# Refining a nanobody against a DUF2283 protein

The target is a bacterial DUF2283 domain-containing protein.

Target sequence: METIRATIEWTPEIDRFVLWNDDLAGRAFVPEPFGDVTDNLLLELDEHEQETGRIVGVELAILEFDRWDDLPKLDLLWQLPGQEPLPLDELLRREQRRLRQQVARAASPA

Starting nanobody, numbered sequentially along its chain: QVQLQESGGGLVQPGGSLRLSCAASGTIIRTNSMGWYRQAPGKERELVASIIASGRLSYAESVEGRFTISRDNVKNTLYLQMNSLKPEDTAMYYCRDFRHDSWGQGTQVTVSS

Backbone model:
Amino acid sequence: METIRATIEWTPEIDRFVLWNDDLAGRAFVPEPFGDVTDNLLLELDEHEQETGRIVGVELAILEFDRWDDLPKLDLLWQLPGQEPLPLDELLRREQRRLRQQVARAASPA
Amino acid sequence: QVQLQESGGGLVQPGGSLRLSCAASGTIIRTNSMGWYRQAPGKERELVASIIASGRLSYAESVEGRFTISRDNVKNTLYLQMNSLKPEDTAMYYCRDFRHDSWGQGTQVTVSS
Repeated sequence: METIRATIEWTPEIDRFVLWNDDLAGRAFVPEPFGDVTDNLLLELDEHEQETGRIVGVELAILEFDRWDDLPKLDLLWQLPGQEPLPLDELLRREQRRLRQQVARAASPA
Repeated sequence: QVQLQESGGGLVQPGGSLRLSCAASGTIIRTNSMGWYRQAPGKERELVASIIASGRLSYAESVEGRFTISRDNVKNTLYLQMNSLKPEDTAMYYCRDFRHDSWGQGTQVTVSS
């Protein structure tokens, strides 16, 4: 299983969470919907606009965070800065847990 | 290091048009979520247009149908075409790269008769 460097683009203002494969920064890509039509795999393209089979990123709707459980199986470990490499589903479950805690704290007095 | 430089602002009459440009360096904007914000005197900065990584466009209701965000991947430049300008569009306009949380210094748009 390949380990890639990753970063999160967290942009609630436009309802976007993007997990970037930084080893492929700057590469051309095409979106491919999965699960909900608002969520995309970002698939690398070569110079002839053909898919290479590599994943540039995963783009998700923040407001639909409870549906992040319907993730594609990817054979990659995503390593955020200063963290251990994780499979996509484990990384996103951690982010889902954080978001659920934020919602719970907003609904209850600290 | 990401640098964003806005240009194309100016004084224009109501009903006129301007095209704002945001030249980027230190990043390739084709693959980034990017946006245009504006801040009028005495108001909070507001998002007016965005393009996300996949290419989906979004607009504030107050500008939809009049403003168009686009990018030129060869020039690595983000644009905001502003048509049918109104006095309420008067503001400092800022380009933002969401991926790196970077801002330009802004360009002034003034719509006045």

All structures and binding effects here are computed predictions that only experiments could confirm.

## Step 1: S54T+F98V

What happens when the binder takes S54T in CDR2 and F98V in CDR3? The result is a predicted loss. S54 lies against target P31 and hydrogen-bonds to target E59, while F98 covers target T11 and I14. Threonine adds a branch and valine offers less surface, but the variant has no reliable pose to show which matters.

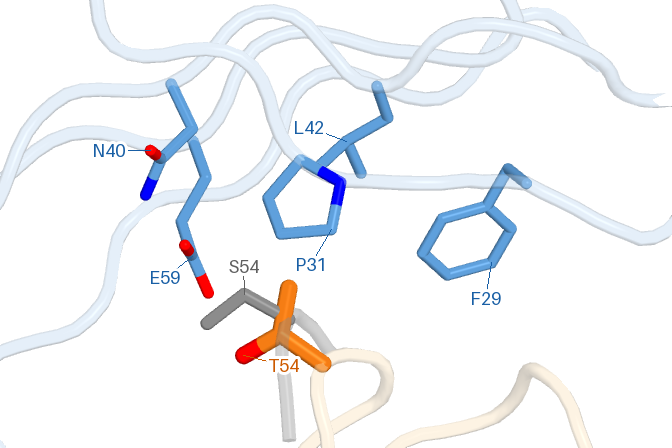
S54T near target P31 and E59, with the old side chain gray, the new one orange and target residues blue. Throughout, dashed lines are the polar contacts of just the one model drawn; the text follows the consensus of the predictions, so the two can differ.

## Step 2: I52L

Can leucine stand in for isoleucine at binder position 52? The design ranks worse. I52 rests on target I14 and R16, and with leucine the model cannot place the binder confidently. The two side chains are equally large and similarly hydrophobic, so shape probably matters here.

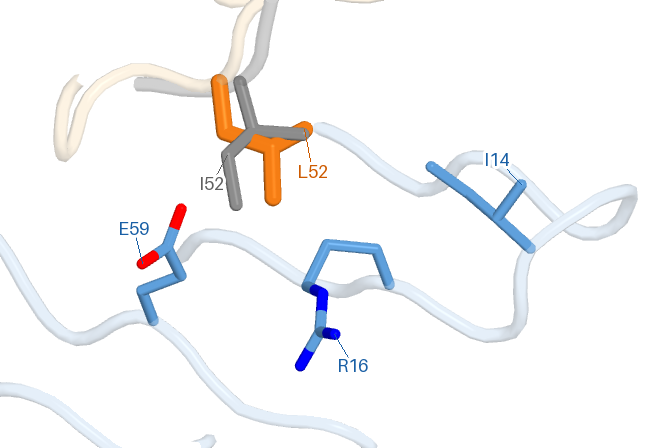
I52L beside target I14, R16 and E59.

## Step 3: R30F+I52M

How does R30F in CDR1 fare alongside I52M? This variant is much less likely to bind, by the model. Binder R30 touches target A28, and phenylalanine trades its flexible, charged chain for a rigid ring. Methionine removes the branch at position 52. No dependable pose emerges, and either replacement could be responsible.

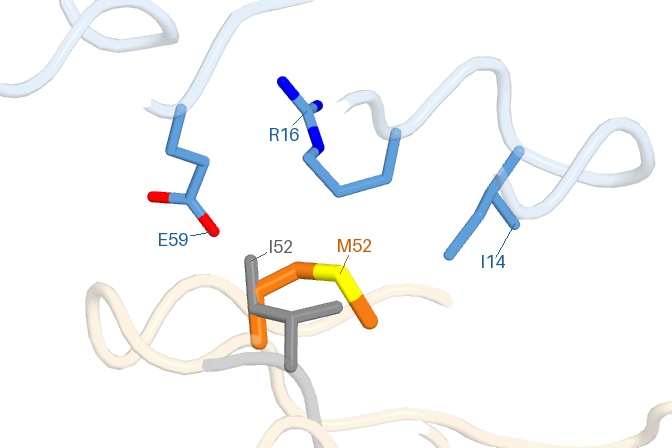
I52M with target I14, R16 and E59.

## Step 4: S33D+S54T

What about S33D in CDR1 together with S54T? A large predicted loss follows. Binder S33 hydrogen-bonds to target E9, so aspartate would put one negative charge beside another. Repulsion is plausible, though the pose is uncertain and T54 may contribute.

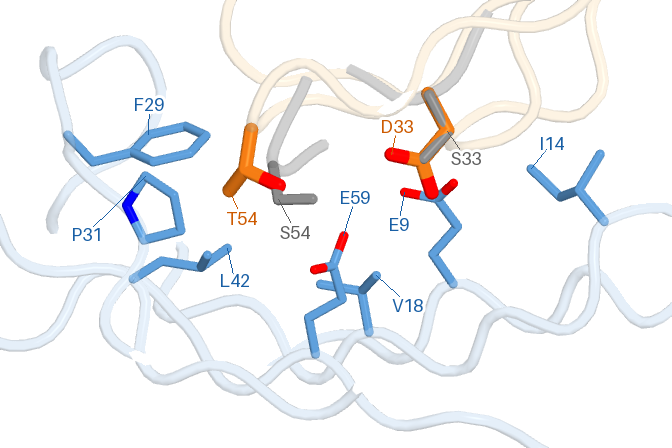
S33D+S54T laid onto the earlier pose, near target E9, P31 and E59.

## Step 5: R96E

What does reversing a CDR3 charge with R96E do? It ranks far worse. Binder R96 forms a salt bridge with target E13, and the glutamate variant finds no convincing pose. Attraction has probably turned into repulsion.

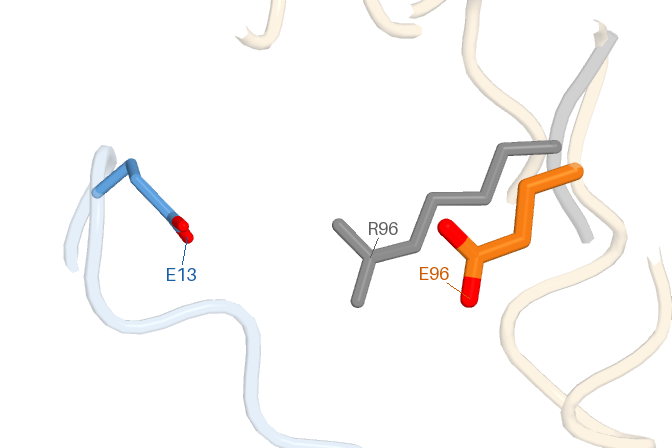
R96E opposite target E13.

## Step 6: R99L

How does the CDR3 replacement R99L turn out? The model makes binding much less likely. Binder R99 lies against target W20 and forms a salt bridge with target D22. Leucine lacks both arginine's reach and its charge, and without a trustworthy pose those explanations cannot be separated.

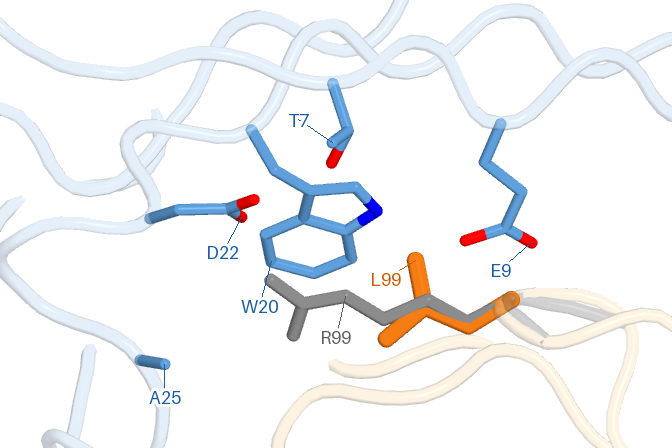
R99L overlaid on the earlier pose, with target E9, W20 and D22.

## Step 7: R96H+F98T

What if CDR3 carries both R96H and F98T? The pair gives a predicted loss. Histidine is shorter than arginine and mostly neutral, a poorer partner for target E13. Threonine has little surface to cover target T11 and I14. Both explanations remain inferences, since the pose is unresolved.

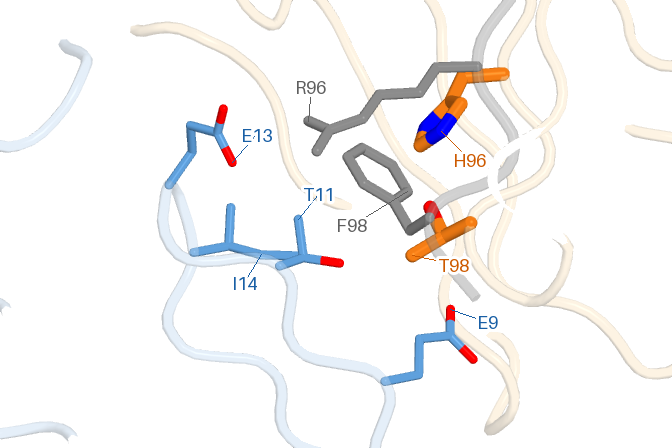
R96H+F98T near target T11, E13 and I14.

## Step 8: S33I+S54Q

Do S33I and S54Q suit the binder? Together they rank worse. Isoleucine cannot reproduce the hydrogen bond from S33 to target E9, and glutamine may be too long for the spot by target P31 and E59. The model offers no firm placement to check either idea.

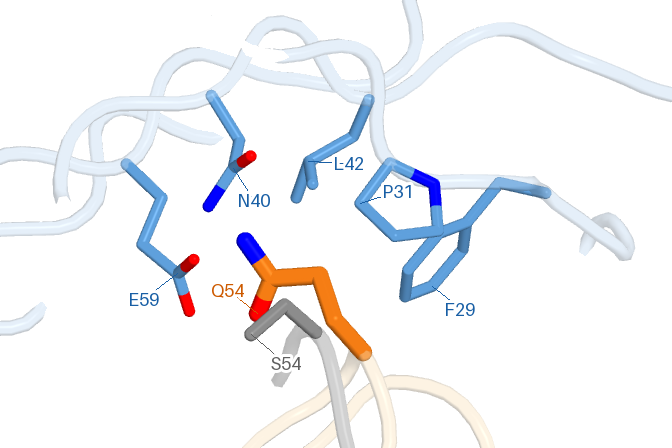
S54Q placed on the earlier pose, among target P31, N40 and E59.

## Step 9: S33Y+I52T

Where does S33Y+I52T leave the design? It suffers a large predicted loss, with no reliable pose. Tyrosine holds its hydroxyl much farther out than the serine that meets target E9. Threonine keeps a branch at position 52 but brings a smaller, more polar surface to target I14 and R16. Either could disturb the fit.

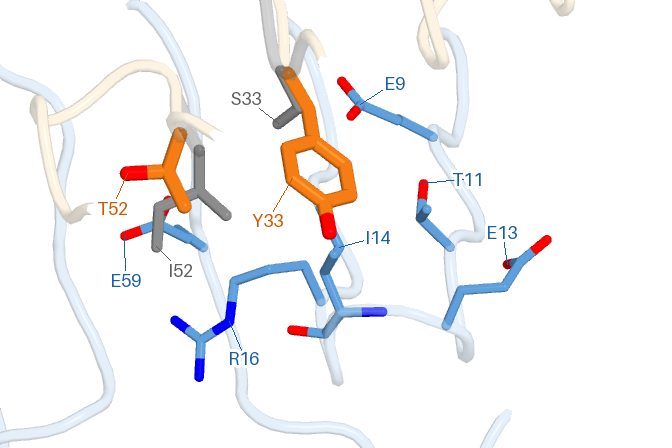
S33Y+I52T laid onto the earlier pose, near target E9, I14 and R16.

## Step 10: I52F+R99F

What comes of adding rings through I52F and R99F? The variant ranks far worse and cannot be confidently positioned. F52 may crowd target I14 and R16, while F99 could meet target W20 but has no charge for D22. The starting design remains the current lead.

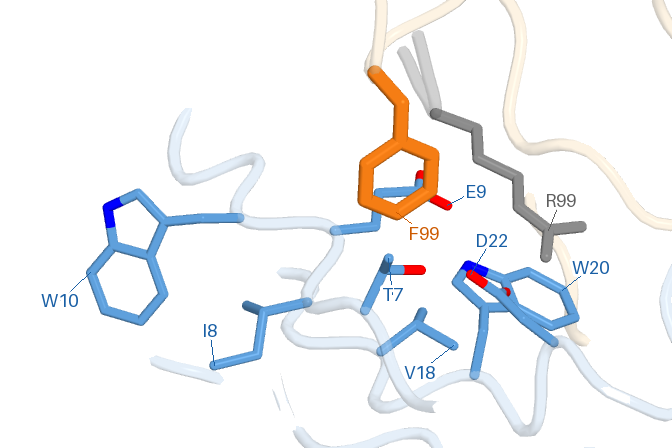
R99F on the earlier pose, beside target E9, W20 and D22.

## Step 11: A53I+S54G

How do the neighboring CDR2 replacements A53I and S54G perform? They bring a large predicted gain and become the current lead. Binder A53 touches only target W20, whereas I53 also reaches F29, L42 and E59, and its backbone hydrogen-bonds to E59. G54 gives up serine's side-chain bond to E59 and the contact with target P31, but keeps the backbone bond.

Isoleucine probably fills a hydrophobic patch, and glycine may let the loop settle there, though neither is tested alone. Binder I52 also shifts from target I14 to T38 and E59. The bond from binder S33 to target E9 and the salt bridge from binder R99 to target D22 disappear, so this lead can do without them.

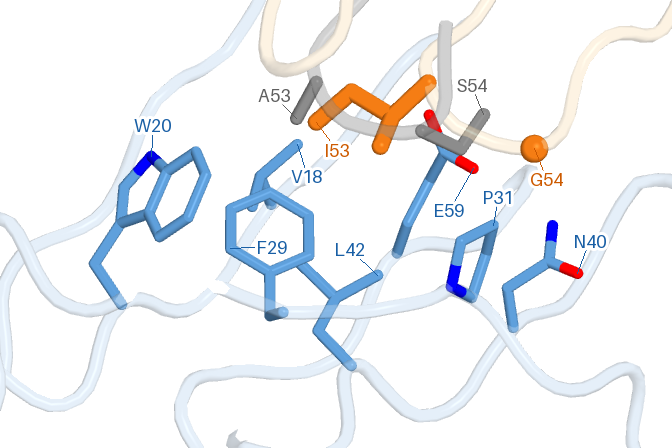
A53I+S54G among target W20, F29, L42 and E59.

## Step 12: G54R+R56L

What happens when the current lead takes G54R and R56L in CDR2? It becomes much less likely to bind, by the model. Binder G54 holds its backbone against target E59, and R56 touches target T38. Arginine could complement E59 in charge, but its bulk may disrupt the loop. With the pose unsettled, leucine's share is unknown.

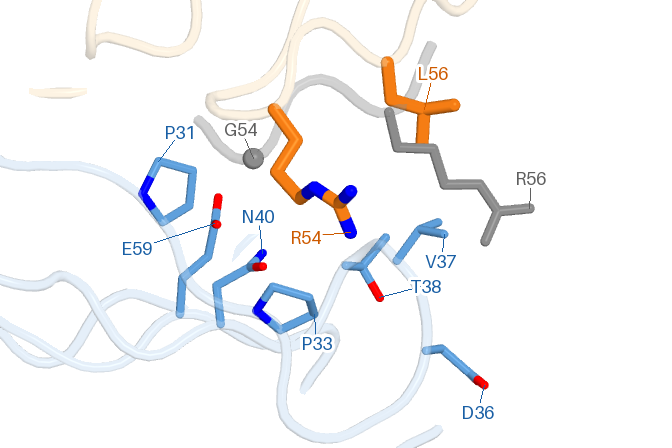
G54R+R56L near target V37, T38 and E59.

## Step 13: I53K

How does binder position 53 respond to I53K? The outcome is a large predicted loss. Isoleucine nestles against target W20, F29 and L42, and the lysine variant has no dependable pose. Burying a charge among these hydrophobic residues is probably costly, even with target E59 nearby.

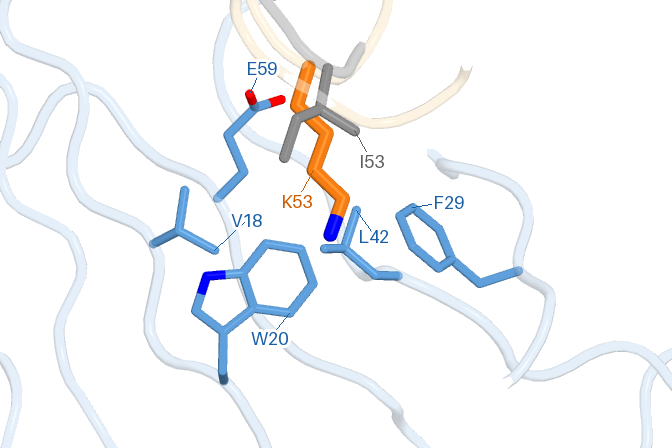
I53K set onto the earlier pose, with target W20, F29, L42 and E59.

## Step 14: T31H

What does T31H in CDR1 do? It ranks better and is carried forward. Binder T31 touches target F29, and histidine keeps that contact while reaching target A28. Its flat ring may cover this edge of the site more fully.

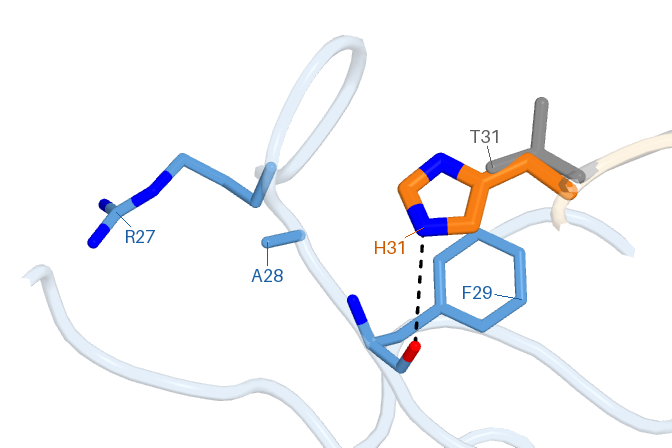
T31H beside target R27, A28 and F29.

## Step 15: R56Y+L57T

How does the CDR2 pair R56Y+L57T compare? The design is more likely to bind, by the model, and becomes the current lead. Binder R56 touches target T38, while Y56 spans both V37 and T38, a surface that plausibly suits a broad ring. Neither leucine nor threonine at position 57 touches the target consistently. That points toward tyrosine, but an indirect effect of T57 remains possible.

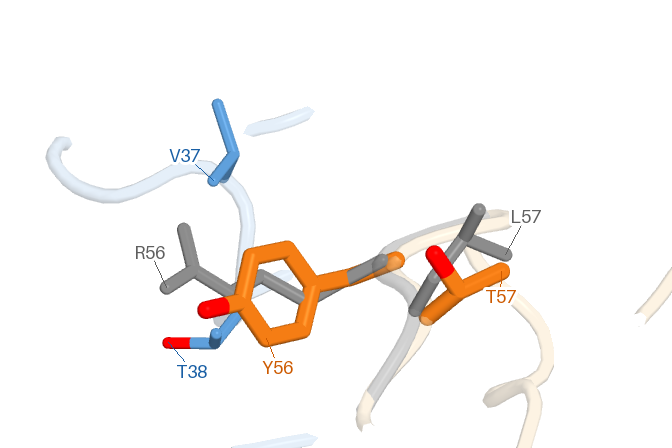
R56Y+L57T near target V37 and T38.

## Step 16: I53A+G54S

What if I53A+G54S restores the original residues at these positions? The design ranks far worse, so the current lead stays. Alanine keeps target W20 and the backbone bond to E59, but loses packing against V18, F29, L42 and E59. Binder I52 also leaves target T38. Serine regains target P31 and its side-chain bond to E59, which apparently cannot make up for the lost packing.

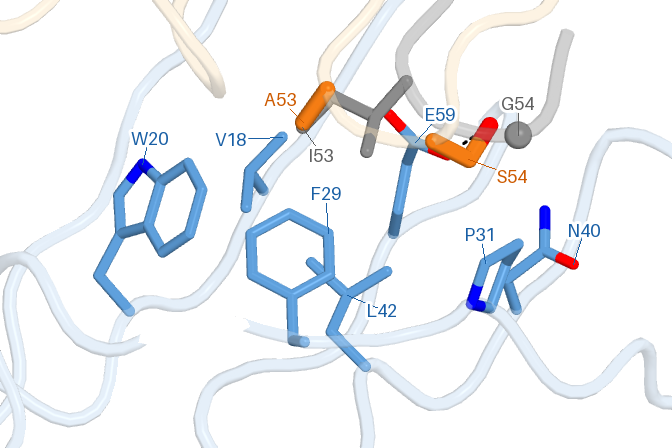
I53A+G54S among target V18, W20, F29, L42 and E59.

## What this target wants from a binder

The best design carries T31H+A53I+S54G+R56Y+L57T. It ranks far better than the start and has a confidently predicted interface.

Final sequence: QVQLQESGGGLVQPGGSLRLSCAASGTIIRHNSMGWYRQAPGKERELVASIIIGGYTSYAESVEGRFTISRDNVKNTLYLQMNSLKPEDTAMYYCRDFRHDSWGQGTQVTVSS

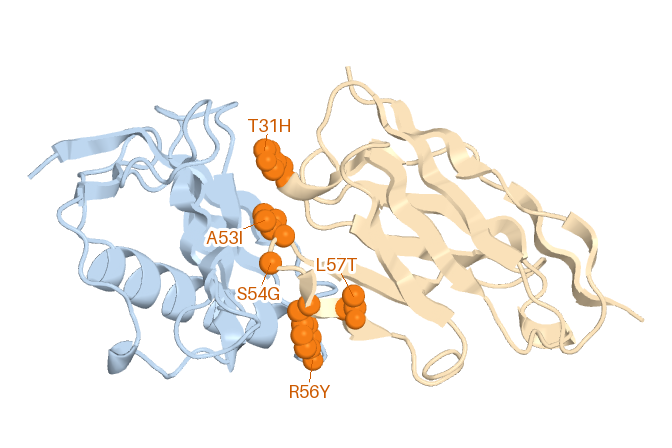
The whole final complex, with the target pale blue, the binder pale orange and side chains that differ from the start as orange spheres.

The predictions favor an interface centered on CDR2. Binder position 53 suits a branched hydrophobic side chain against target V18, W20, F29 and L42, paired with glycine at 54 so that both backbones bond to target E59. Isoleucine at 52 rests on target R16, T38 and E59, and every alternative tried there, alone or in a pair, ranks worse.

At the edges, the model favors rings: binder H31 on target F29, and binder Y56, tested only with T57, on target V37 and T38. In CDR3 it favors a positive charge at 96 for target E13, phenylalanine at 98 over target T11 and I14, and a long arginine at 99 along target E9 and W20.

The clearest things to avoid are lysine at 53, an acid at 96 and leucine at 99, each a large predicted loss on its own. Larger side chains at 33 or 54 and smaller ones at 98 also look unfavorable, although that evidence comes only from paired replacements.